Client: The target is a NUDIX domain-containing protein: MPTPPLLGAGVIVPSTDGRHVLIGRRTTPGEPPTWSLPGGKVDQPGESFEQAAARELAEETGLQLPAAEMRVLAMLLDHATGRARLTAAVLAPPSDAPARNLEPHNCAGWERVPVGALPTPMFLPSGLVLASWLPSAPFPLDGAFRYPVG

The starting minibinder is: GRDRREDEEDAELIVGVYRIMKNEPEKLRRVLFALFARLLGPDATAEDIAELVRKVEERAREVLSDEFYEVFDRVRRAIERER

In silico complex, binder last:
């Protein structure tokens, strides 16, 4: 049987002035808590990275940002789980709309964080995605590779 | 030095990327080339390349098309040429 693909999207939602980004506190049972971007696996038939980003954002936060306005910046490859994991860095249109916490079993809430003061510890794929967008981000790419797309 | 299980998992990832990006063939080709080069590494032998290619073709069998072969074949030849 084929192994399920490890293909996902991390969604960057900047504030309209570009000074903050939407970050949530990931609380997956059985794992240490980390901070993360909205996002998830590309797992719907025929779905693009942009469509998966828009869907996951809406499911997790209620924000309805159109897939047609999303832009894939890069692909990030890591092996931290012992197998290849590819995450698309997807830049959403800026939004100041309030984020709801629609999946509270996995997240303690969403907040807009200054881009110069990103919280730690960061879920690795989210850190890699943020590093592709913010050159000064403190998340090094050791053992991970960035493939610019656009 | 690659694990055979890594080749199967890498092939699934490559086919997954194709499936997701097939409507953007120029971007797809660039991403696939970079992905193949990274997954194989600078020390990959001709046997390593052939085995990963075989696994990709095996996994892609249900999605194979002339378009898939064209993109994949160009990437494969570029990697083999650089080795």
């Amino acid at each position: 049987m084929p192994t399920p693909p490890l293909l996902g999207a991390g969604v960057i939602v900047p504030s309209t002035d570009g000074r903050h980004v939407l970050i949530g506190r990931r609380t997956t049972p059985g794992e240490p808590p980390t901070w993360s971007l909205p996002g998830g696996k590309v797992d719907q038939p025929g779905e693009s990275f942009e469509q998966a980003a828009a869907r996951e954002l809406a499911e997790e936060t209620g924000l309805q940002l159109p897939a047609a306005e999303m832009r894939v910046l890069a692909m990030l490859l890591d092996h931290a789980t012992g197998r290849a994991r590819l995450t698309a860095a997807v830049l959403a249109p800026p939004s100041d709309a309030p984020a709801r916490n629609l999946e509270p079993h996995n997240c303690a809430g969403w907040e807009r964080v200054p881009v110069g003061a990103l919280p730690t510890p960061m879920f690795l794929p989210s850190g890699l995605v943020l590093a592709s967008w913010l050159p000064s981000a403190p998340f090094p790419l050791d053992g991970a590779f960035r493939y610019p797309v656009g | 030095g690659r694990d055979r299980r890594e080749d199967e998992e890498d092939a699934e990832l490559i086919v997954g990327v194709y499936r997701i990006m097939k409507n953007e063939p120029e971007k797809l080709r660039r991403v696939l080339f970079a992905l193949f080069a990274r997954l194989l590494g600078p020390d990959a032998t001709a046997e390593d390349i052939a085995e990963l290619v075989r696994k990709v073709e095996e996994r892609a069998r249900e999605v194979l098309s002339d378009e898939f072969y064209e993109v994949f074949d160009r990437v494969r030849r570029a990697i083999e040429r650089e080795r």

Consultant: All structures and outcomes here come from comparing computed predictions, and none is measured.

Client: The binder's L39, in helix 2, grazes target L77 and A84. Would you expect L39V to help it engage?

Consultant: No, predicted engagement seems unaffected. Valine makes no lasting target contact, suggesting that leucine's light touch contributes little here. The starting design remains the current lead.

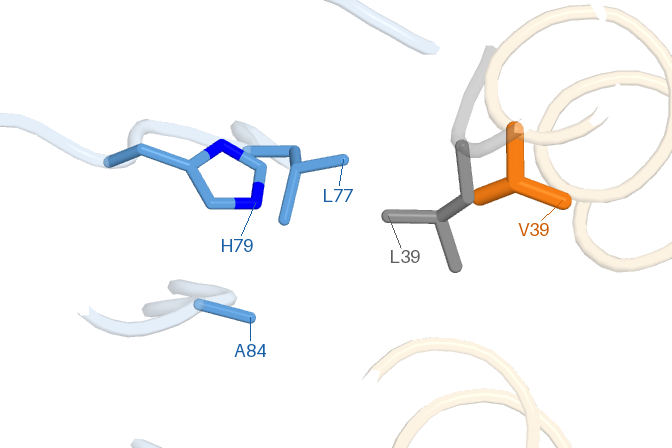
L39V near target L77, H79 and A84, with the old side chain gray, the new one orange and target residues blue. Throughout, dashed lines are the polar contacts of just the one model drawn; the discussion ignores those that don't recur across predictions.

Client: Binder K27 rests on target V149, L35 brushes L77, L86 and Y147, and R38 lies against L77, F145 and Y147. Is K27D/L35F/R38F stronger or weaker than the current lead?

Consultant: Much weaker, by prediction, with no reliable placement on the target. The phenylalanines may crowd the target's strands, but their effects can't be separated from the charge reversal.

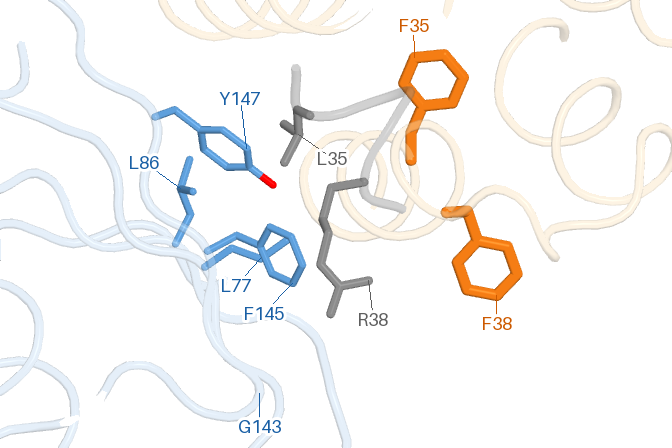
R38F and L35F overlaid on the earlier pose, near target L77, L86, F145 and Y147.

Client: Binder I20 contacts target L7, V42, S48 and F49, M21 contacts F49 and M75, and R59 has no steady partner. Is I20V/M21W/R59Y stronger, weaker or unchanged?

Consultant: Far weaker in the model, which finds no convincing pose. Tryptophan may be too bulky where flexible methionine fits, though no mutation is isolated.

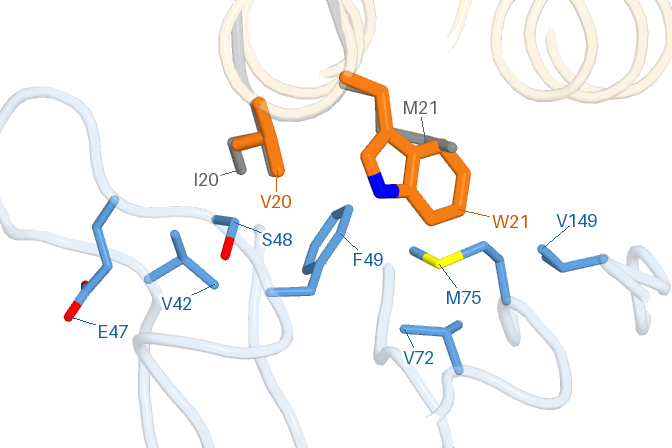
I20V and M21W near target V42, S48, F49 and M75.

Client: R76, in binder helix 4, has no steady target contact. What's the verdict on R76M?

Consultant: Indifferent: no real predicted change. Methionine also stays out of the interface, which probably explains why.

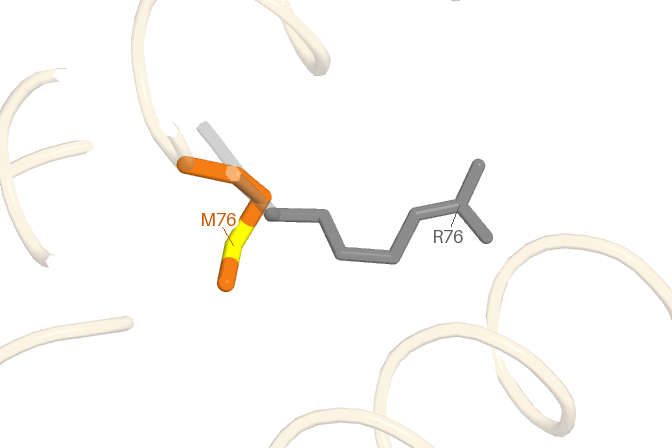
R76M, with no target residue close enough to draw.

Client: D10, in binder helix 1, just reaches target A84. Will D10L let it engage more strongly?

Consultant: No, it is expected to engage about as strongly. Leucine finds no steady partner, so the added hydrophobic surface apparently goes unused.

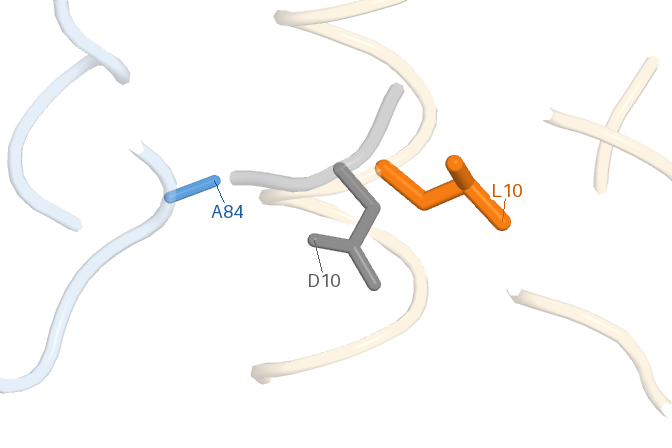
D10L beside target A84.

Client: A34, in binder helix 2, sits against target Y147. How's binding affected by A34W?

Consultant: Positively, by a large predicted margin. Tryptophan spreads across target M75, L77, L86, F145, R146 and Y147, probably covering a largely hydrophobic strand surface that alanine leaves open. Binder R30 and V31 also gain contact with target Y147, R30 with a hydrogen bond, while binder M21 leaves target M75. This mutant becomes the current lead.

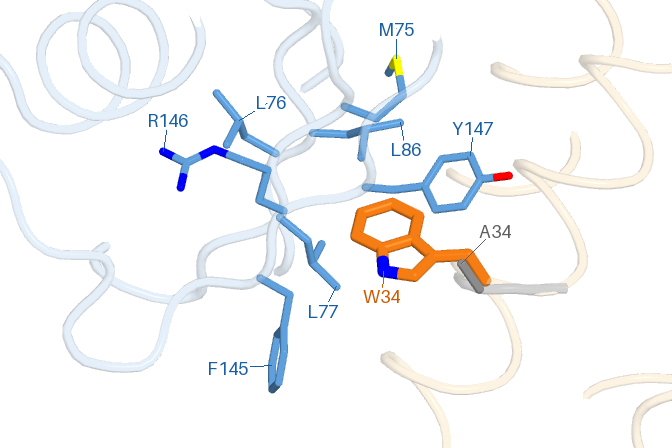
A34W among target M75, L77, L86, F145, R146 and Y147.

Client: Binder R30 now hydrogen-bonds to target Y147, V31 meets M75 and Y147, and L39 meets L77. Would you expect R30A/V31E/L39A to help?

Consultant: No, it should greatly hinder engagement, and no dependable pose is predicted. Burying glutamate against nonpolar side chains could be costly, as could trimming the other contacts.

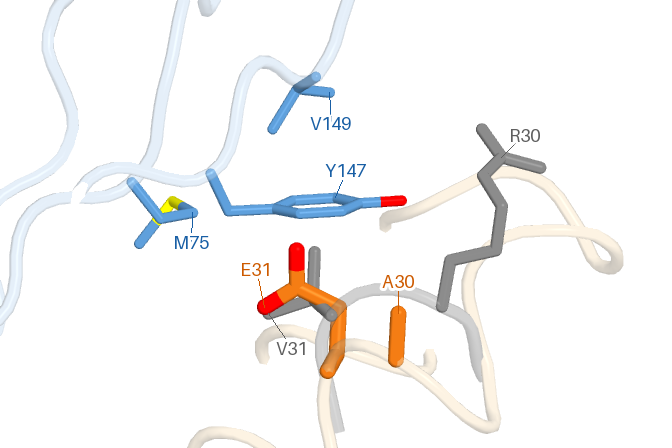
V31E and R30A overlaid on the earlier pose, near target M75, Y147 and V149.

Client: Binder E8 and R59 skim target P2, while L35 nestles against target L77 and L86. Is E8D/L35Y/R59D stronger or weaker?

Consultant: Predicted to be much weaker, with its placement uncertain. Tyrosine's size and hydroxyl may suit those leucines poorly, although the aspartates, which favor helices less, could contribute.

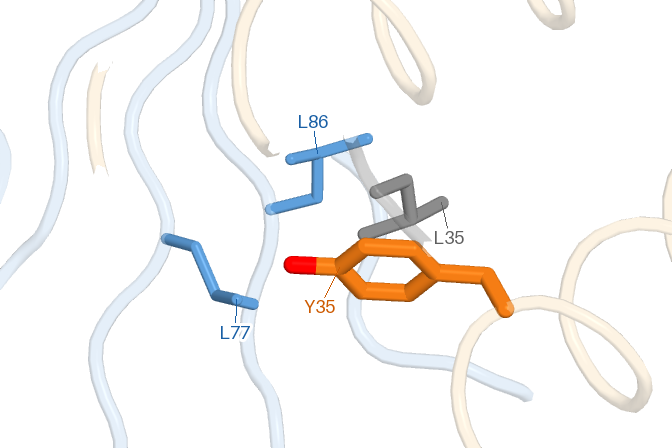
L35Y overlaid on the earlier pose, beside target L77 and L86.

Client: Binder Y18, L28 and F68, in helices 1, 2 and 4, have no steady target contacts. Where does Y18F/L28A/F68D belong: stronger, weaker or no change?

Consultant: Stronger, as modelled. The new residues also stay off the target. Binder M21 regains target M75, but binder L13 and L35 lose target L86, and binder R30 loses its hydrogen bond. These contacts don't explain the gain, and no single mutation can take credit. All three join W34 in the current lead.

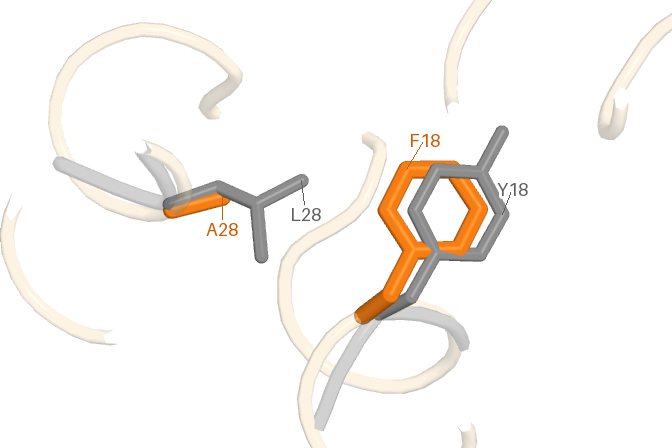
Y18F and L28A, with no target residue close enough to draw.

Client: Binder E12 lies on target P2 and P5, R30 on Y147, and R38 on L77 and F145. What's the verdict on E12W/R30N/R38W?

Consultant: Unfavorable: far weaker predicted binding, without a trustworthy pose. Another tryptophan one turn from binder W34 may overcrowd that surface, though either accompanying mutation could matter.

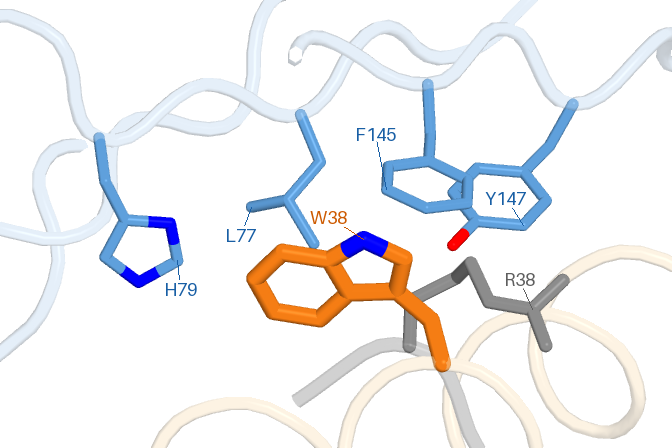
R38W near target L77, H79, F145 and Y147.

Client: Binder D10 grazes target A84, I20 meets L7, V42, S48 and F49, and R30 meets Y147. Will D10K/I20Y/R30K engage more strongly?

Consultant: No, less strongly in the prediction. Tyrosine trades target S48 for E47 and makes a backbone-to-backbone hydrogen bond with F49. Binder K30 keeps target Y147, and K10 has no steady partner. Binder E12 loses target P2 and M21 loses M75, so the larger ring may disturb how helix 1 sits, but its role isn't isolated.

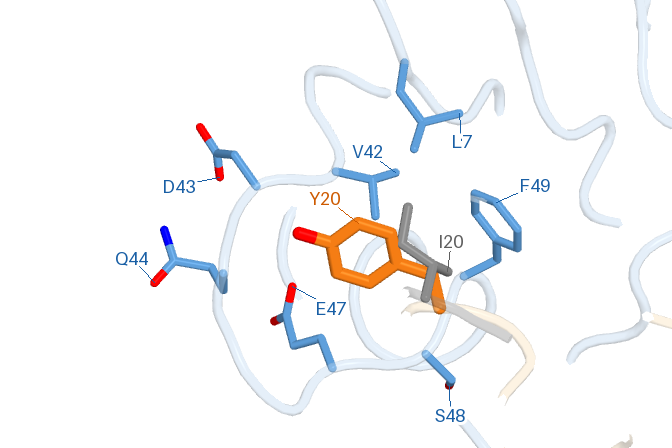
I20Y near target L7, V42, E47, S48 and F49.

Client: Binder W34 spans the target's strand patch, R38 touches target L77 and F145, and E82 has no steady contact. How's binding affected by W34M/R38P/E82M?

Consultant: Negatively, with a large predicted loss and a shifted pose. Binder M34 keeps only target L77 and F145, while P38 and M82 hold nothing steadily. Losing the ring probably costs packing, and proline, lacking a backbone NH, may distort helix 2.

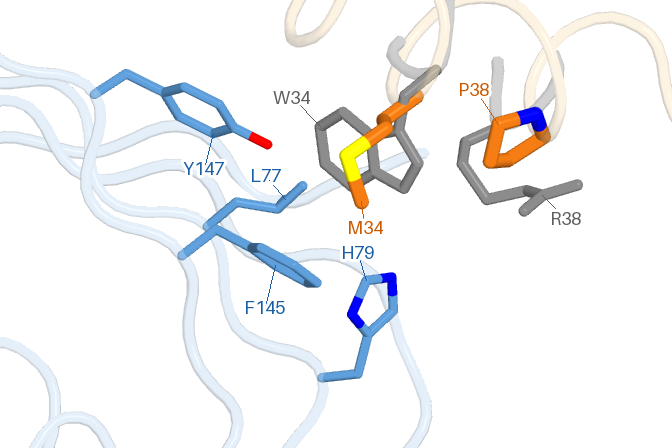
W34M and R38P near target L77, F145 and Y147, with the old binder overlaid on the new pose.

Client: Binder L13 contacts target P5 and L7, K27 contacts V149, and W34 covers the strand patch. Would you expect L13I/K27M/W34A to help?

Consultant: No, it is predicted to hinder engagement severely, leaving no reliable pose. Undoing the tryptophan's earlier gain is the likeliest cause, though the other mutations may add to it.

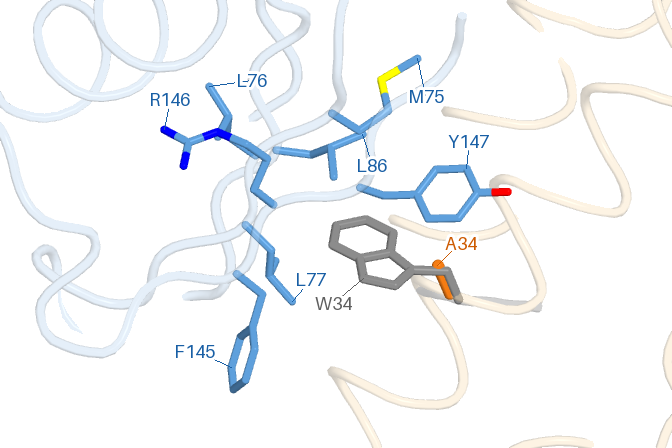
W34A overlaid on the earlier pose, among target M75, L77, L86, F145 and Y147.

Client: Binder I20 sits in the patch around target F49, loop residue E24 lies near the like-charged target E50, and V31 touches target M75 and Y147. Is I20E/E24D/V31S stronger or weaker?

Consultant: Far weaker, as computed, with no clear placement. Making two hydrophobic contact residues polar probably hurts, and aspartate keeps the negative charge at position 24.

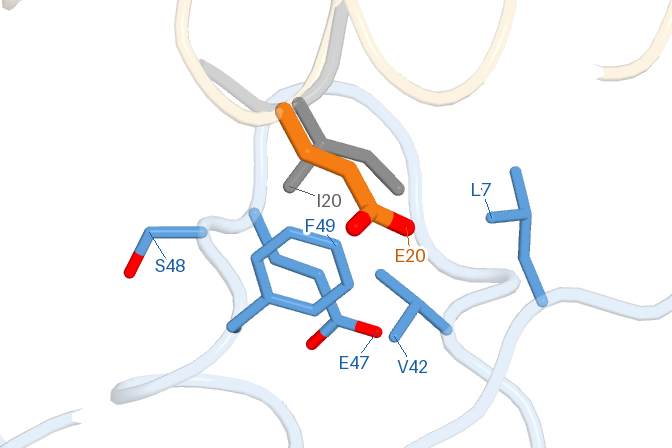
I20E overlaid on the earlier pose, near target L7, V42, S48 and F49.

Client: Binder E12 touches target P2 and P5, V31 touches M75 and Y147, and R38 touches L77 and F145. Is E12L/V31I/R38D stronger, weaker or unchanged?

Consultant: Much weaker, by prediction. Binder L12 keeps both target prolines, I31 keeps only M75, and D38 contacts F145 and hydrogen-bonds to Y147. Meanwhile, binder W34 loses target M75, L77 and L86, suggesting that changes to its neighbors can unseat it.

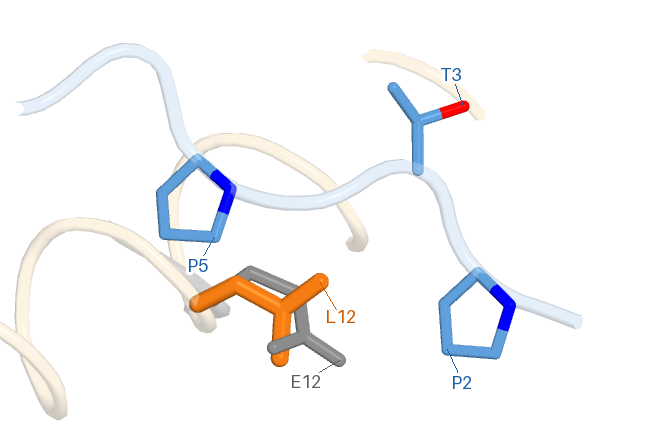
E12L near target P2, T3 and P5.

Client: Binder L13 rests on target P5 and L7. What's the verdict on L13Y?

Consultant: Indifferent: predicted binding hardly changes. Tyrosine keeps those partners, adds target L6 and A84, and hydrogen-bonds to their backbones and to target R83. However, binder L35 and L39 lose target L77, perhaps cancelling the benefit. The current lead stays.

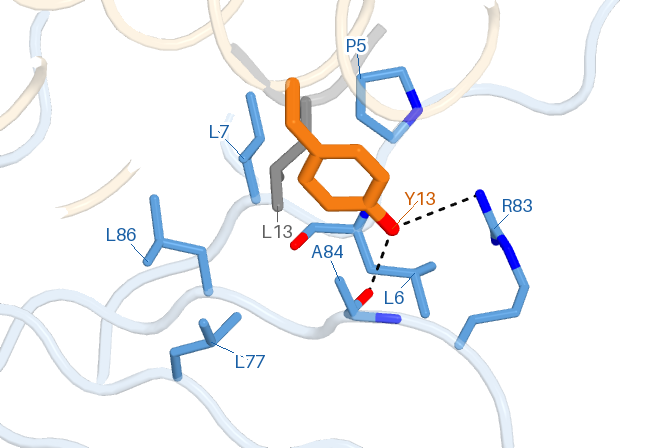
L13Y among target P5, L6, L7, R83 and A84.

Client: Binder E9 forms a salt bridge with target R83, I20 meets L7, V42, S48 and F49, and R38 meets L77 and F145. Will E9D/I20A/R38E engage more strongly?

Consultant: No, about as strongly in the model, so it isn't carried forward. Binder D9 keeps the bridge and adds target P5, A20 retains target S48 and F49, and E38 retains target F145. In this combination, neither bulk at 20 nor positive charge at 38 seems essential.

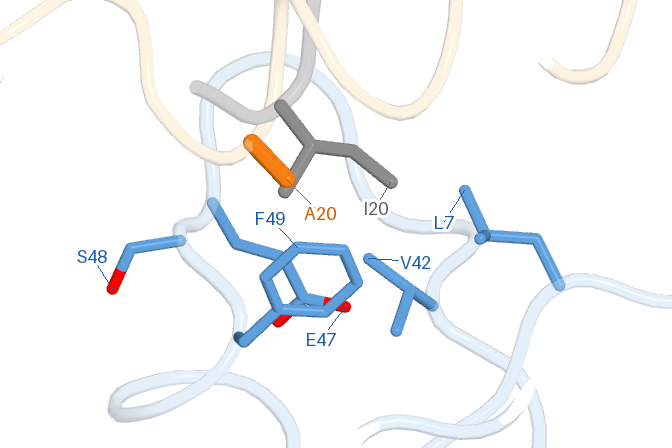
I20A near target L7, V42, S48 and F49.

Client: Binder W34 contacts target M75, L77, L86, F145, R146 and Y147. How's binding affected by W34M alone?

Consultant: Negatively, according to the prediction. Methionine reaches only target F145 and Y147. Being hydrophobic seems insufficient here, as it probably takes a broad ring to span these strands.

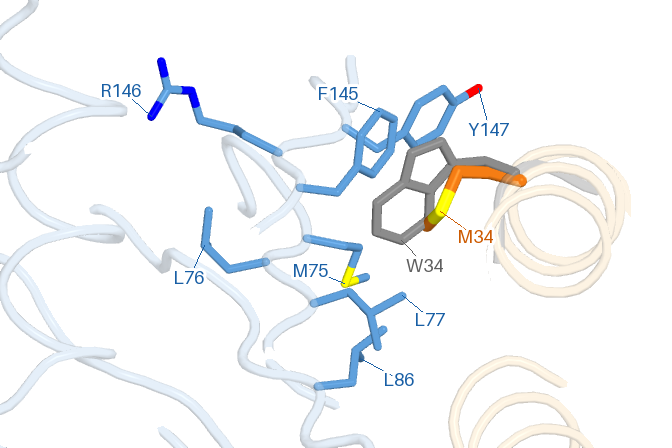
W34M among target M75, L77, L86, F145, R146 and Y147.

Client: Which design comes out best overall?

Consultant: The one carrying Y18F/L28A/A34W/F68D, which has a confidently modelled interface and is predicted to bind far better than the start: GRDRREDEEDAELIVGVFRIMKNEPEKARRVLFWLFARLLGPDATAEDIAELVRKVEERAREVLSDEDYEVFDRVRRAIERER

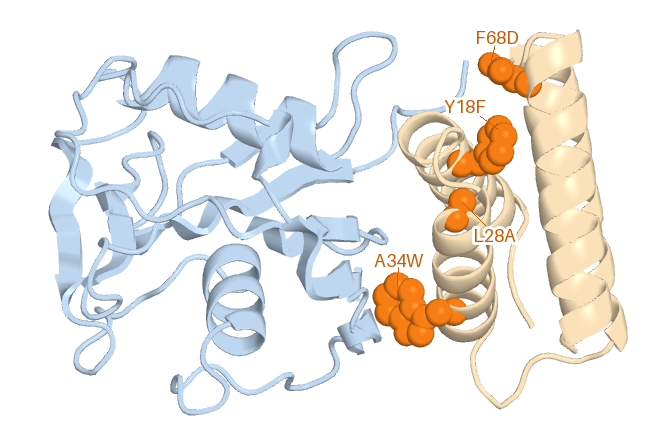
The whole final complex, with the target pale blue, the binder pale orange and side chains that differ from the start as orange spheres.

Client: What does this target want from a binder?

Consultant: Above all, the predictions favor tryptophan at binder position 34, lying across the target's strands from M75 and L77 to F145 and Y147. Around it in helix 2, they favor modest hydrophobic residues, V31 and L35, and long, flexible side chains at 27, 30 and 38, although that evidence comes from combined mutations.

In helix 1, the favored design places nonpolar I20 and M21 against target F49, L13 against target P5 and L7, and an acidic residue at 9 opposite target R83. Tyrosine is tolerated at 13, as is alanine at 20 in one combination.

The predictions argue against shrinking W34. Less certainly, they disfavor aromatics at 20, 21, 35 or 38, polar residues at 31, glutamate at 20, and proline or aspartate at 38. Extra hydrogen bonds don't guarantee better predicted binding, particularly when existing packing is lost along the way.